The target is a tail assembly chaperone.

Target sequence: MANPIKGEIAFDADGTPYKLVFDFNAIVAIEEEFDIKMEDLGEVMGAKASSFRKVFQIGLQRFHDDVTEEEAGDIITAVGTAEASQLITRAFQASFPATEAGNTNARPQKAKGRRTG

Starting nanobody, numbered sequentially along the chain: QVQLVESGGGVVQTGDSLMLSCTVSGHTSGIIQMGWFRQTPRKQREFVAAITTIIGLKIYGNSVKGRFTVSRDNAKNMVYLRMNSLKPEDTAVYFCAVDTGESTSTTISDVDYYWGQGTQVTVSS

Structure prediction before any mutation:
């Protein structure tokens, strides 16, 4: 289990450990690659598998600068597309944490998505 | 508190399309993803689709990929599910779900969500 150091998300693919992070340089790389606003990145990723793969590769660059696009695609295959999407989501959440959590209700009314029990 | 109200459910025929809507209100700051789950009486609640708020990434369950589309309207705090090529197996109560980011799980079904009341979709053969 990774000790998350601001924005990194650890995972395993076929027995190999990886870390995913969208630091400032990753954000710049994404903007240069796609020439889009960050809020529109998900549509680009959903429209083309090559775009999804490129974003995943960029998220690996900080800790795995030798991973090629093809290798990133193999990693996505190993973990599955839905899991890769969730990893990206958590990595972006970790880089853009909510800043308006000052007034919280102390009574949680949440439940897991899957029934447990 | 977050309040979620679904609409758009109903009875349709196999092959039809239907669009569900969910209005999200209350304390909506900090929402990181919004989406849909569905449930039948004999099965666990199943992930259907979600859209993330930072980059707009759309995530789909395997059983609906290619047939369903999730979308959002940030100005109105609404999330939508367009369901095409409906099958009897899609018959379920569909729940709107909102993730405010407190869970650390990377498994989408294990995240803690706020839930709507559900809307019934029935697909006749």
């Amino acid at each position: 289990m990774a000790n998350p150091i601001k924005g990194e998300i650890a995972f395993d693919a076929d027995g190999t450990p990886y870390k995913l992070v969208f630091d400032f340089n990753a954000i710049v790389a994404i903007e240069e690659e796609f020439d889009i606003k960050m809020e529109d990145l998900g549509e680009v990723m959903g429209a083309k598998a090559s775009s999804f793969r490129k974003v995943f590769q960029i998220g690996l660059q900080r800790f795995h600068d030798d991973v090629t696009e093809e290798e990133a695609g193999d990693i996505i295959t190993a973990v599955g597309t839905a899991e890769a999407s969730q990893l990206i989501t958590r990595a972006f959440q970790a880089s853009f944490p909510a800043t308006e959590a000052g007034n919280t209700n102390a009574r949680p009314q949440k439940a897991k998505g899957r029934r447990t029990g | 508190q977050v309040q979620l109200v679904e609409s758009g459910g109903g009875v349709v025929q196999t092959g039809d399309s239907l669009m569900l809507s969910c209005t999200v209100s209350g304390h909506t700051s900090g929402i990181i993803q919004m989406g849909w789950f569905r449930q039948t009486p004999r099965k666990q609640r199943e992930f259907v689709a979600a859209i993330t708020t930072i980059i707009g990434l759309k995530i789909y369950g395997n059983s609906v990929k290619g047939r369903f589309t999730v979308s959002r309207d940030n100005a109105k705090n609404m999330v939508y599910l367009r369901m095409n090529s409906l099958k009897p197996e899609d018959t379920a109560v569909y729940f709107c779900a909102v993730d405010t980011g407190e869970s650390t799980s990377t498994t989408i079904s294990d995240v803690d969500y706020y839930w709507g009341q559900g809307t019934q979709v029935t697909v006749s053969s």

Every structure and binding outcome here is computed, not measured.

## Variant 1: positions 55 and 113

In I55Y/Y113L, the outgoing I55 of CDR2 rests against target M38, L41 and F92 and shares a backbone hydrogen bond with G42, while binder Y113 meets target A111 and G113. The pair seems strongly unfavorable to predicted binding, so the start remains the parent sequence. No reliable pose emerges. Tyrosine may be too bulky at 55, though either edit could be responsible.

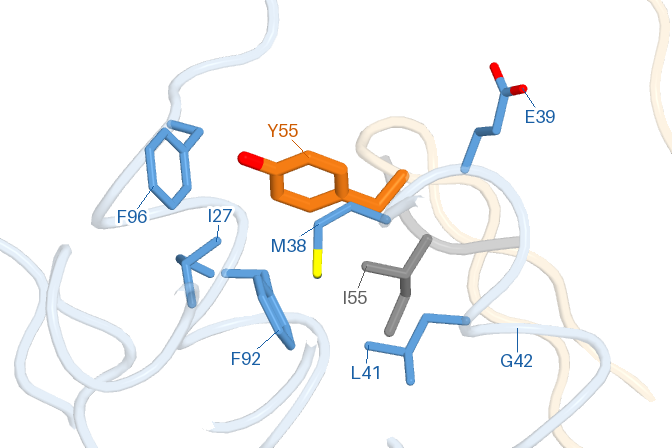
I55Y near target M38, L41 and F92, with the old side chain gray, the new one orange and target residues blue. In every panel, a dashed line is a polar contact in that particular model; the text counts only contacts that most of the models share.

## Variant 2: positions 56 and 99

G56I/D99N replaces a glycine that grazes target E39, G42 and E43, and a CDR3 aspartate salt-bridged to target R90. For predicted binding, this is a step backward from the parent sequence. The binder's placement becomes uncertain, perhaps partly because neutral asparagine cannot keep the salt bridge.

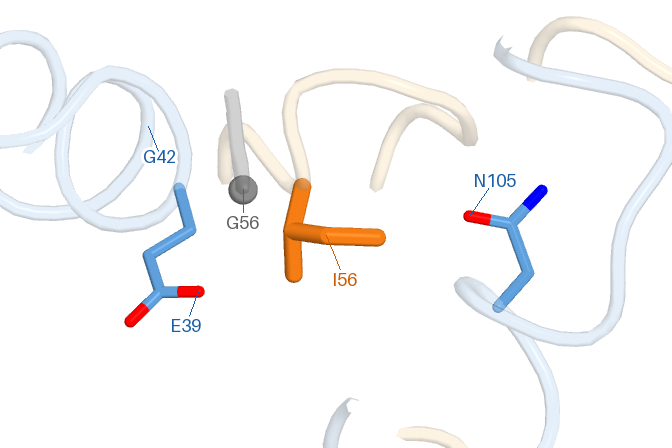
G56I beside target E39 and G42.

## Variant 3: positions 54 and 56

I54L/G56K changes the same glycine along with I54, which leans on target F92 and F96. Predicted affinity turns out higher, and this becomes the parent sequence. L54 keeps both aromatic partners, and K56 only brushes the target. Binder I32 gains target R90, while I55 loses target M38 and D110 its salt bridge to target R114. Leucine may fit better, or lysine may complement the nearby glutamates.

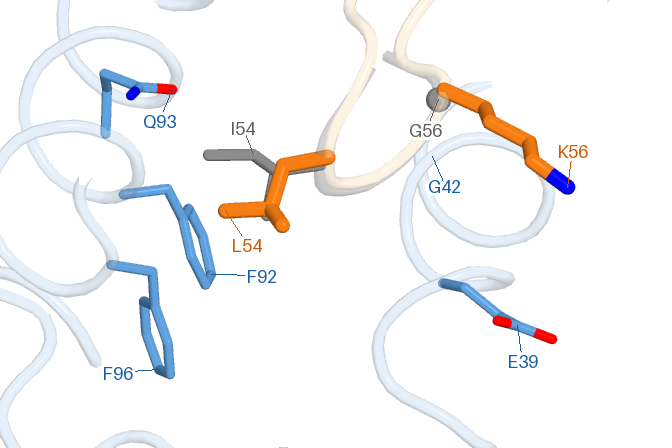
I54L/G56K with target E39, F92 and F96.

## Variant 4: positions 55 and 57

Consider I55R/L57Q, where I55 contacts target L41, G42 and F92, and L57 lies against target G42, M45 and S85. Modelled affinity is sharply lowered relative to the parent sequence. There is no dependable pose, plausibly because polar side chains are costly to bury on this largely nonpolar helical surface.

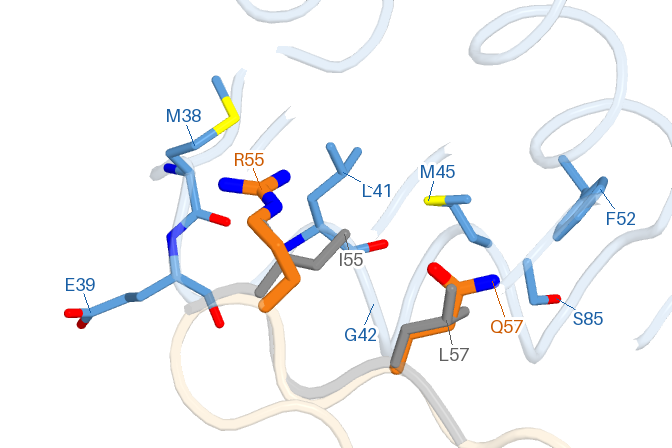
I55R/L57Q laid onto the parent pose, near target L41, M45 and S85.

## Variant 5: positions 56 and 109

K56Y/S109E alters the lightly engaged lysine and S109, which sits against target R114 and makes backbone hydrogen bonds with it and G113. The edits appear unfavorable to computed binding. Y56 now rests on target E39, while E109 keeps the backbone bonds but loses the packing. Removing a positive charge near the target's glutamates may contribute.

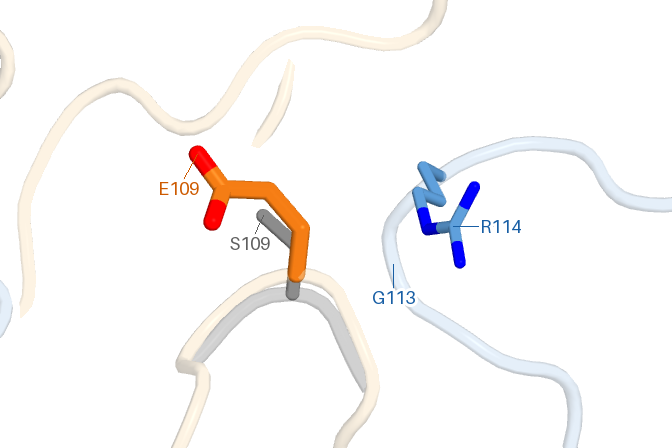
S109E beside target G113 and R114.

## Variant 6: positions 30 and 57

G30M/L57F enlarges a CDR1 glycine that skims target A98 and T99, and the leucine against target G42, M45 and S85. In predicted binding, it is a long step backward. No pose can be trusted, but a rigid ring might crowd the space leucine fills.

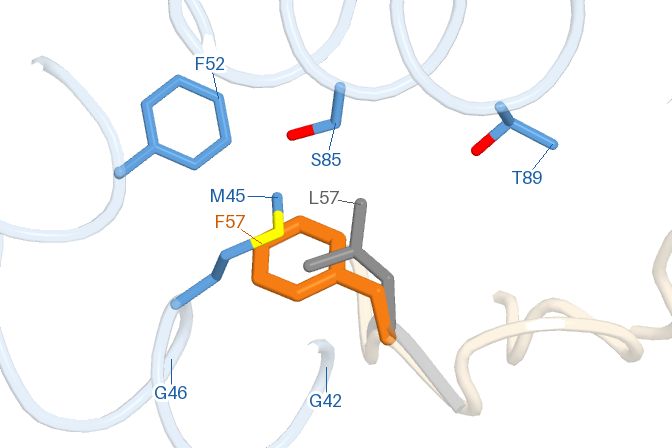
L57F among target G42, M45, F52 and S85.

## Variant 7: positions 57 and 114

L57Y/Y114E changes that leucine and Y114, which contacts target K110 and hydrogen-bonds to R107. Computed affinity comes out much lower. Y57 keeps leucine's partners and adds target F52, but the binder moves, E114 has no lasting contact, and binder T100 and E102 lose their bonds to target K110. Either crowding at 57 or the missing ring at 114 could explain it.

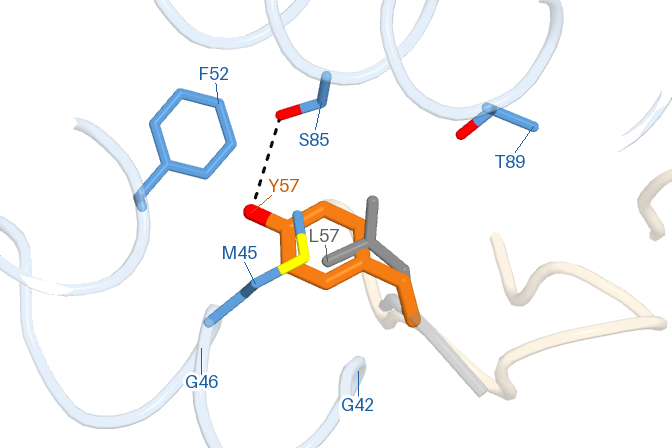
L57Y near target M45, F52 and S85.

## Variant 8: positions 33 and 109

Take Q33Y/S109Q, where Q33 hydrogen-bonds to target Q86 and S109 holds the backbone of target G113 and R114. Expected affinity is greatly lowered. Y33 touches target Q86 without the hydrogen bond, and Q109 merely grazes target K112. Binder I108 gains target A82, while T100 loses its bond to target K110. The new packing probably cannot repay the lost hydrogen bonds.

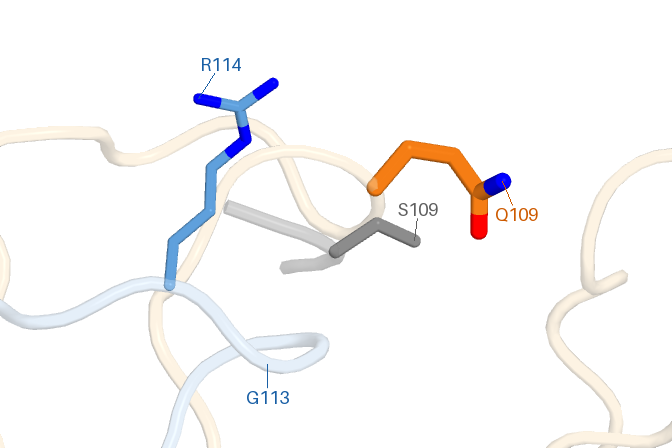
S109Q with target G113 and R114.

## Variant 9: positions 52 and 102

T52S/E102R trims a threonine resting on target T89 and reverses the charge of a glutamate salt-bridged to target R107 and K110. The combination seems favorable to predicted binding and becomes the parent sequence. S52 keeps its contact, R102 finds no stable partner, and binder T100 and Y114 release target K110. In the shifted pose, I55 regains target M38 and L57 reaches target I88, suggesting that better seating on the helices outweighs the lost salt bridges.

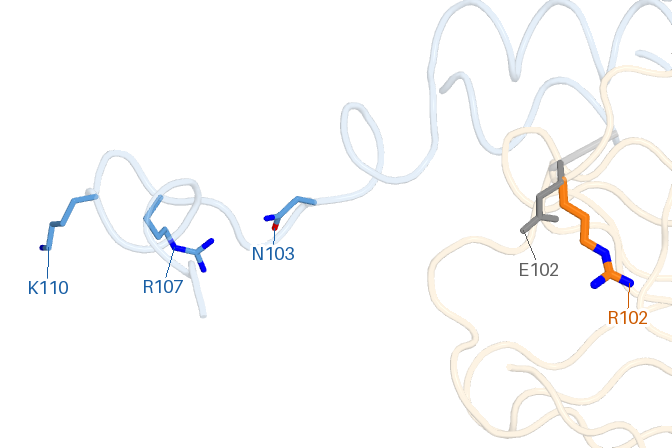
E102R near target R107 and K110.

## Variant 10: positions 57 and 59

L57D/I59P replaces the leucine against target G42, M45, S85 and I88, and an isoleucine on target A82 and S85. For modelled binding, it is a major setback. The complex has no reliable pose. A buried carboxylate would be costly, and proline could distort the binder's backbone.

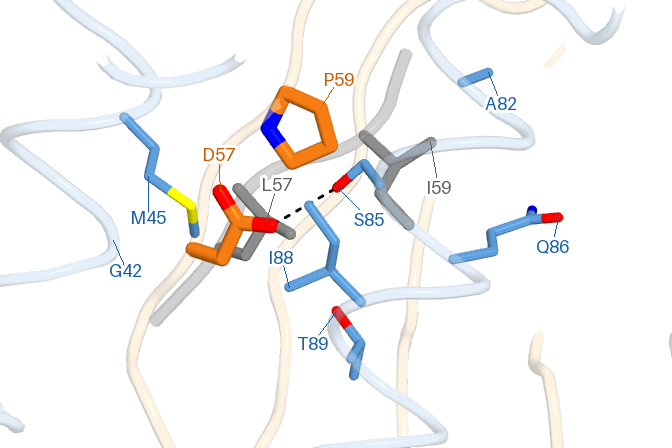
L57D/I59P with target M45, A82, S85 and I88.

## Variant 11: positions 32 and 103

In I32N/S103G, the outgoing I32 lies against target Q93, and the S103 backbone hydrogen-bonds to target R90. Predicted affinity ends up far lower. N32 hydrogen-bonds to target Q93, but G103 hardly reaches R90. The pose changes: binder D99 replaces Q33 in bonding target Q86, and I59 slides from target A82 to T81. Lost nonpolar packing or a looser CDR3 may be responsible.

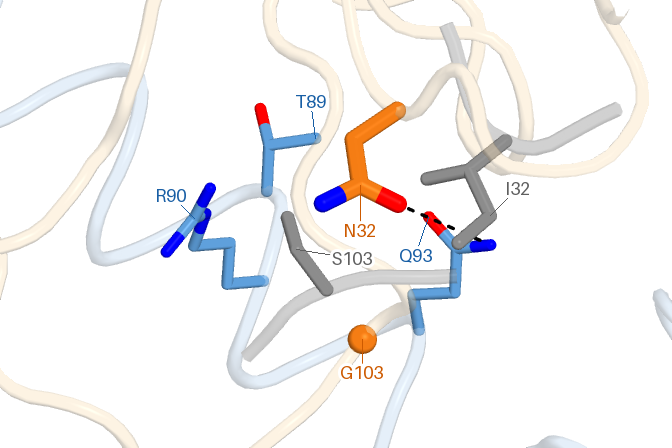
I32N/S103G beside target R90 and Q93.

## Variant 12: positions 104 and 106

Consider T104V/T106V, which swaps hydroxyls for methyls where T104 skims target M1 and R90 and T106 touches target L87. Computed affinity is raised, and both edits join the parent sequence. V104 has no persistent contact, whereas V106 lies against target R90 and hydrogen-bonds through its backbone to Q86. Binder I108 also gains target A82, so CDR3 may settle better along the helix.

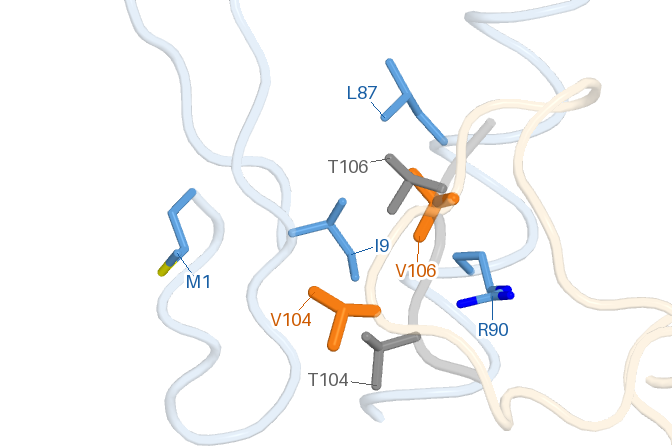
T104V/T106V with target M1, I9, L87 and R90.

## Variant 13: positions 59 and 109

I59F/S109Y puts rings in place of I59, which contacts target A82, S85 and Q86, and S109, which by now has no steady partner. In predicted binding this is an improvement, and it becomes the parent sequence. F59 covers the same residues, Y109 brushes target E83, and the pose shifts, with L57 losing target I88. Phenylalanine may cover the helix more fully, though neither edit is tested alone.

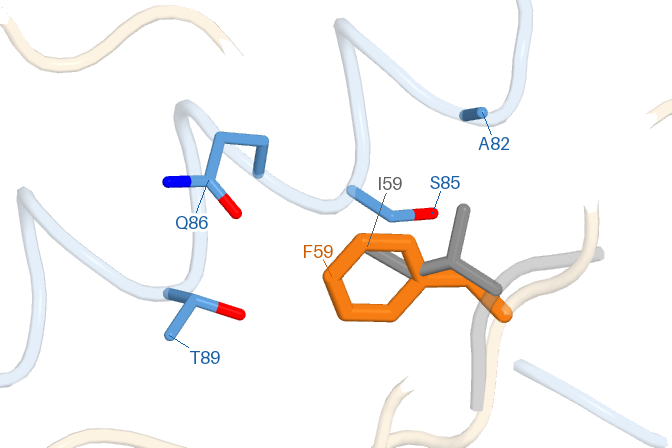
I59F against target A82, S85 and Q86.

## Variant 14: positions 57 and 108

L57M/I108Q changes the leucine on target G42, M45 and S85, together with I108, which covers target A82, E83 and Q86 and makes a backbone hydrogen bond to E83. The pair looks highly unfavorable to modelled binding. No convincing pose results, perhaps because both sites prefer branched aliphatic side chains to flexible or polar ones.

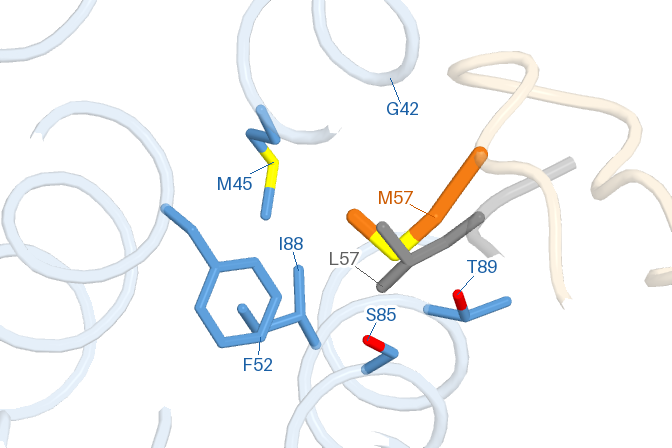
L57M among target G42, M45 and S85.

## Variant 15: positions 99 and 108

D99Y/I108Q replaces that same isoleucine and the aspartate paired with target R90. Expected affinity turns out much lower. The pose is again uncertain. The recurrence casts suspicion on I108Q, but tyrosine also cannot form the salt bridge.

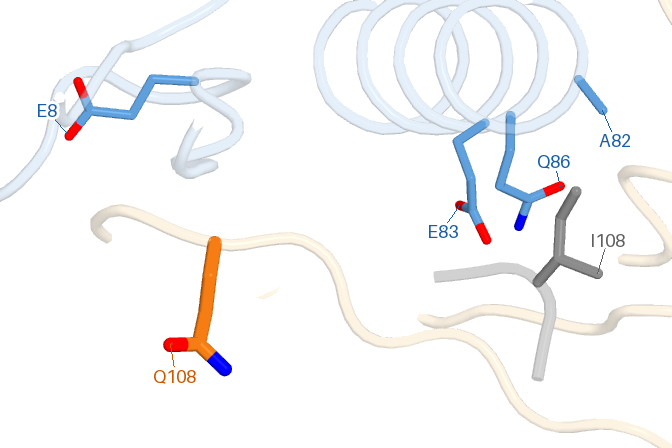
I108Q laid onto the parent pose, near target A82, E83 and Q86.

## Variant 16: positions 26 and 109

Take G26Y/Y109F, where G26 has no stable target contact and Y109 only grazes target E83. Predicted affinity is lowered relative to the parent sequence. Neither new ring engages steadily, the binder shifts, and V111 meets target R90. These contacts do not explain the loss.

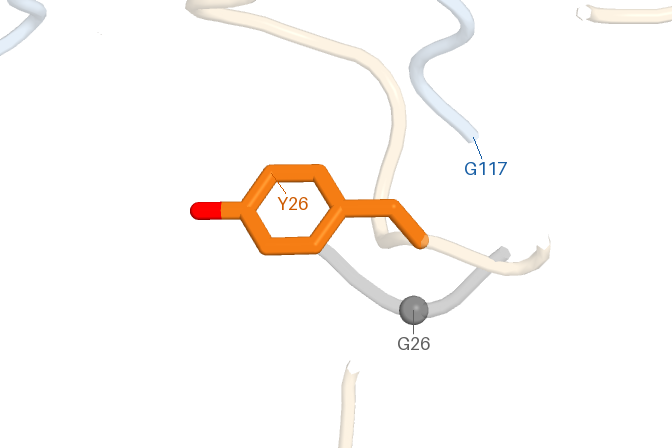
G26Y with target G117.

## Variant 17: positions 56 and 106

K56G/V106T restores starting residues where K56 skims target E39, G42 and E43, and V106 contacts target I9, R90 and Q86. The reversion seems strongly unfavorable to computed binding. In an altered pose, G56 grazes only target G42, and T106 keeps target I9 and R90 but lacks the backbone bond to Q86. That bond, or lysine's longer-range attraction to the glutamates, may matter.

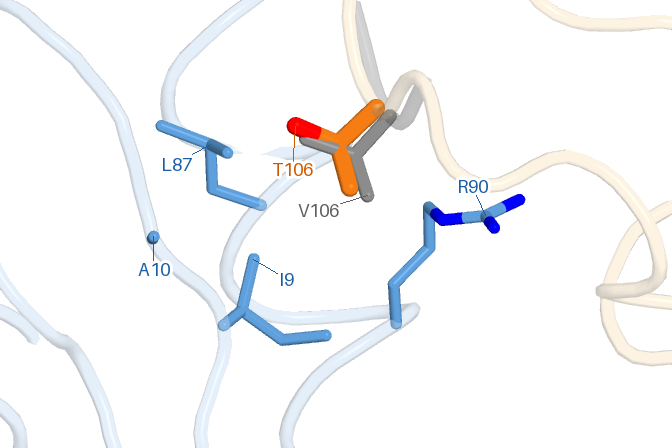
V106T near target I9, L87 and R90, with the parent binder laid onto the new pose.

## What the predictions favor

The best design is variant 13, which carries T52S/I54L/G56K/I59F/E102R/T104V/T106V/S109Y. It is predicted to bind far better than the start, with a confidently modelled interface.

Final sequence: QVQLVESGGGVVQTGDSLMLSCTVSGHTSGIIQMGWFRQTPRKQREFVAAISTLIKLKFYGNSVKGRFTVSRDNAKNMVYLRMNSLKPEDTAVYFCAVDTGRSVSVTIYDVDYYWGQGTQVTVSS

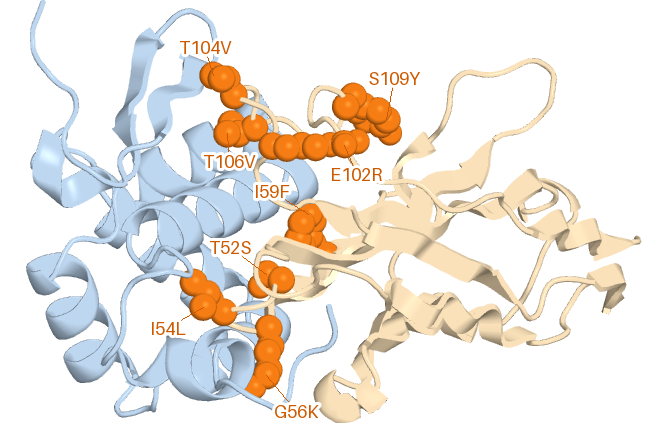
The final complex, with the target pale blue, the binder pale orange and side chains that differ from the start as orange spheres.

The predictions favor a hydrophobic CDR2 across the target's helices: L54 on target F92 and the adjoining loop's F96, I55 on target L41 and F92, L57 on target G42, M45 and S85, and F59 on target A82, S85 and Q86. A small residue at 52 and lysine at 56 suit this arrangement. In CDR3 they favor branched nonpolar side chains, with V106 against target I9 and R90, and I108 against target A82, E83 and Q86.

Around that core, they favor keeping binder I32 against target R90 and Q93, Q33 hydrogen-bonded to target Q86, and an acidic D99 paired with target R90. The early contacts with the target's C-terminal tail appear dispensable.

Because the edits come in pairs, preferences at single positions remain inferences. Still, the predictions argue against aromatic or charged residues at 55, polar ones at 32 or 108, and losing the charge at 99. Above all they favor keeping leucine at 57, since every variant that replaces it is predicted to bind far worse.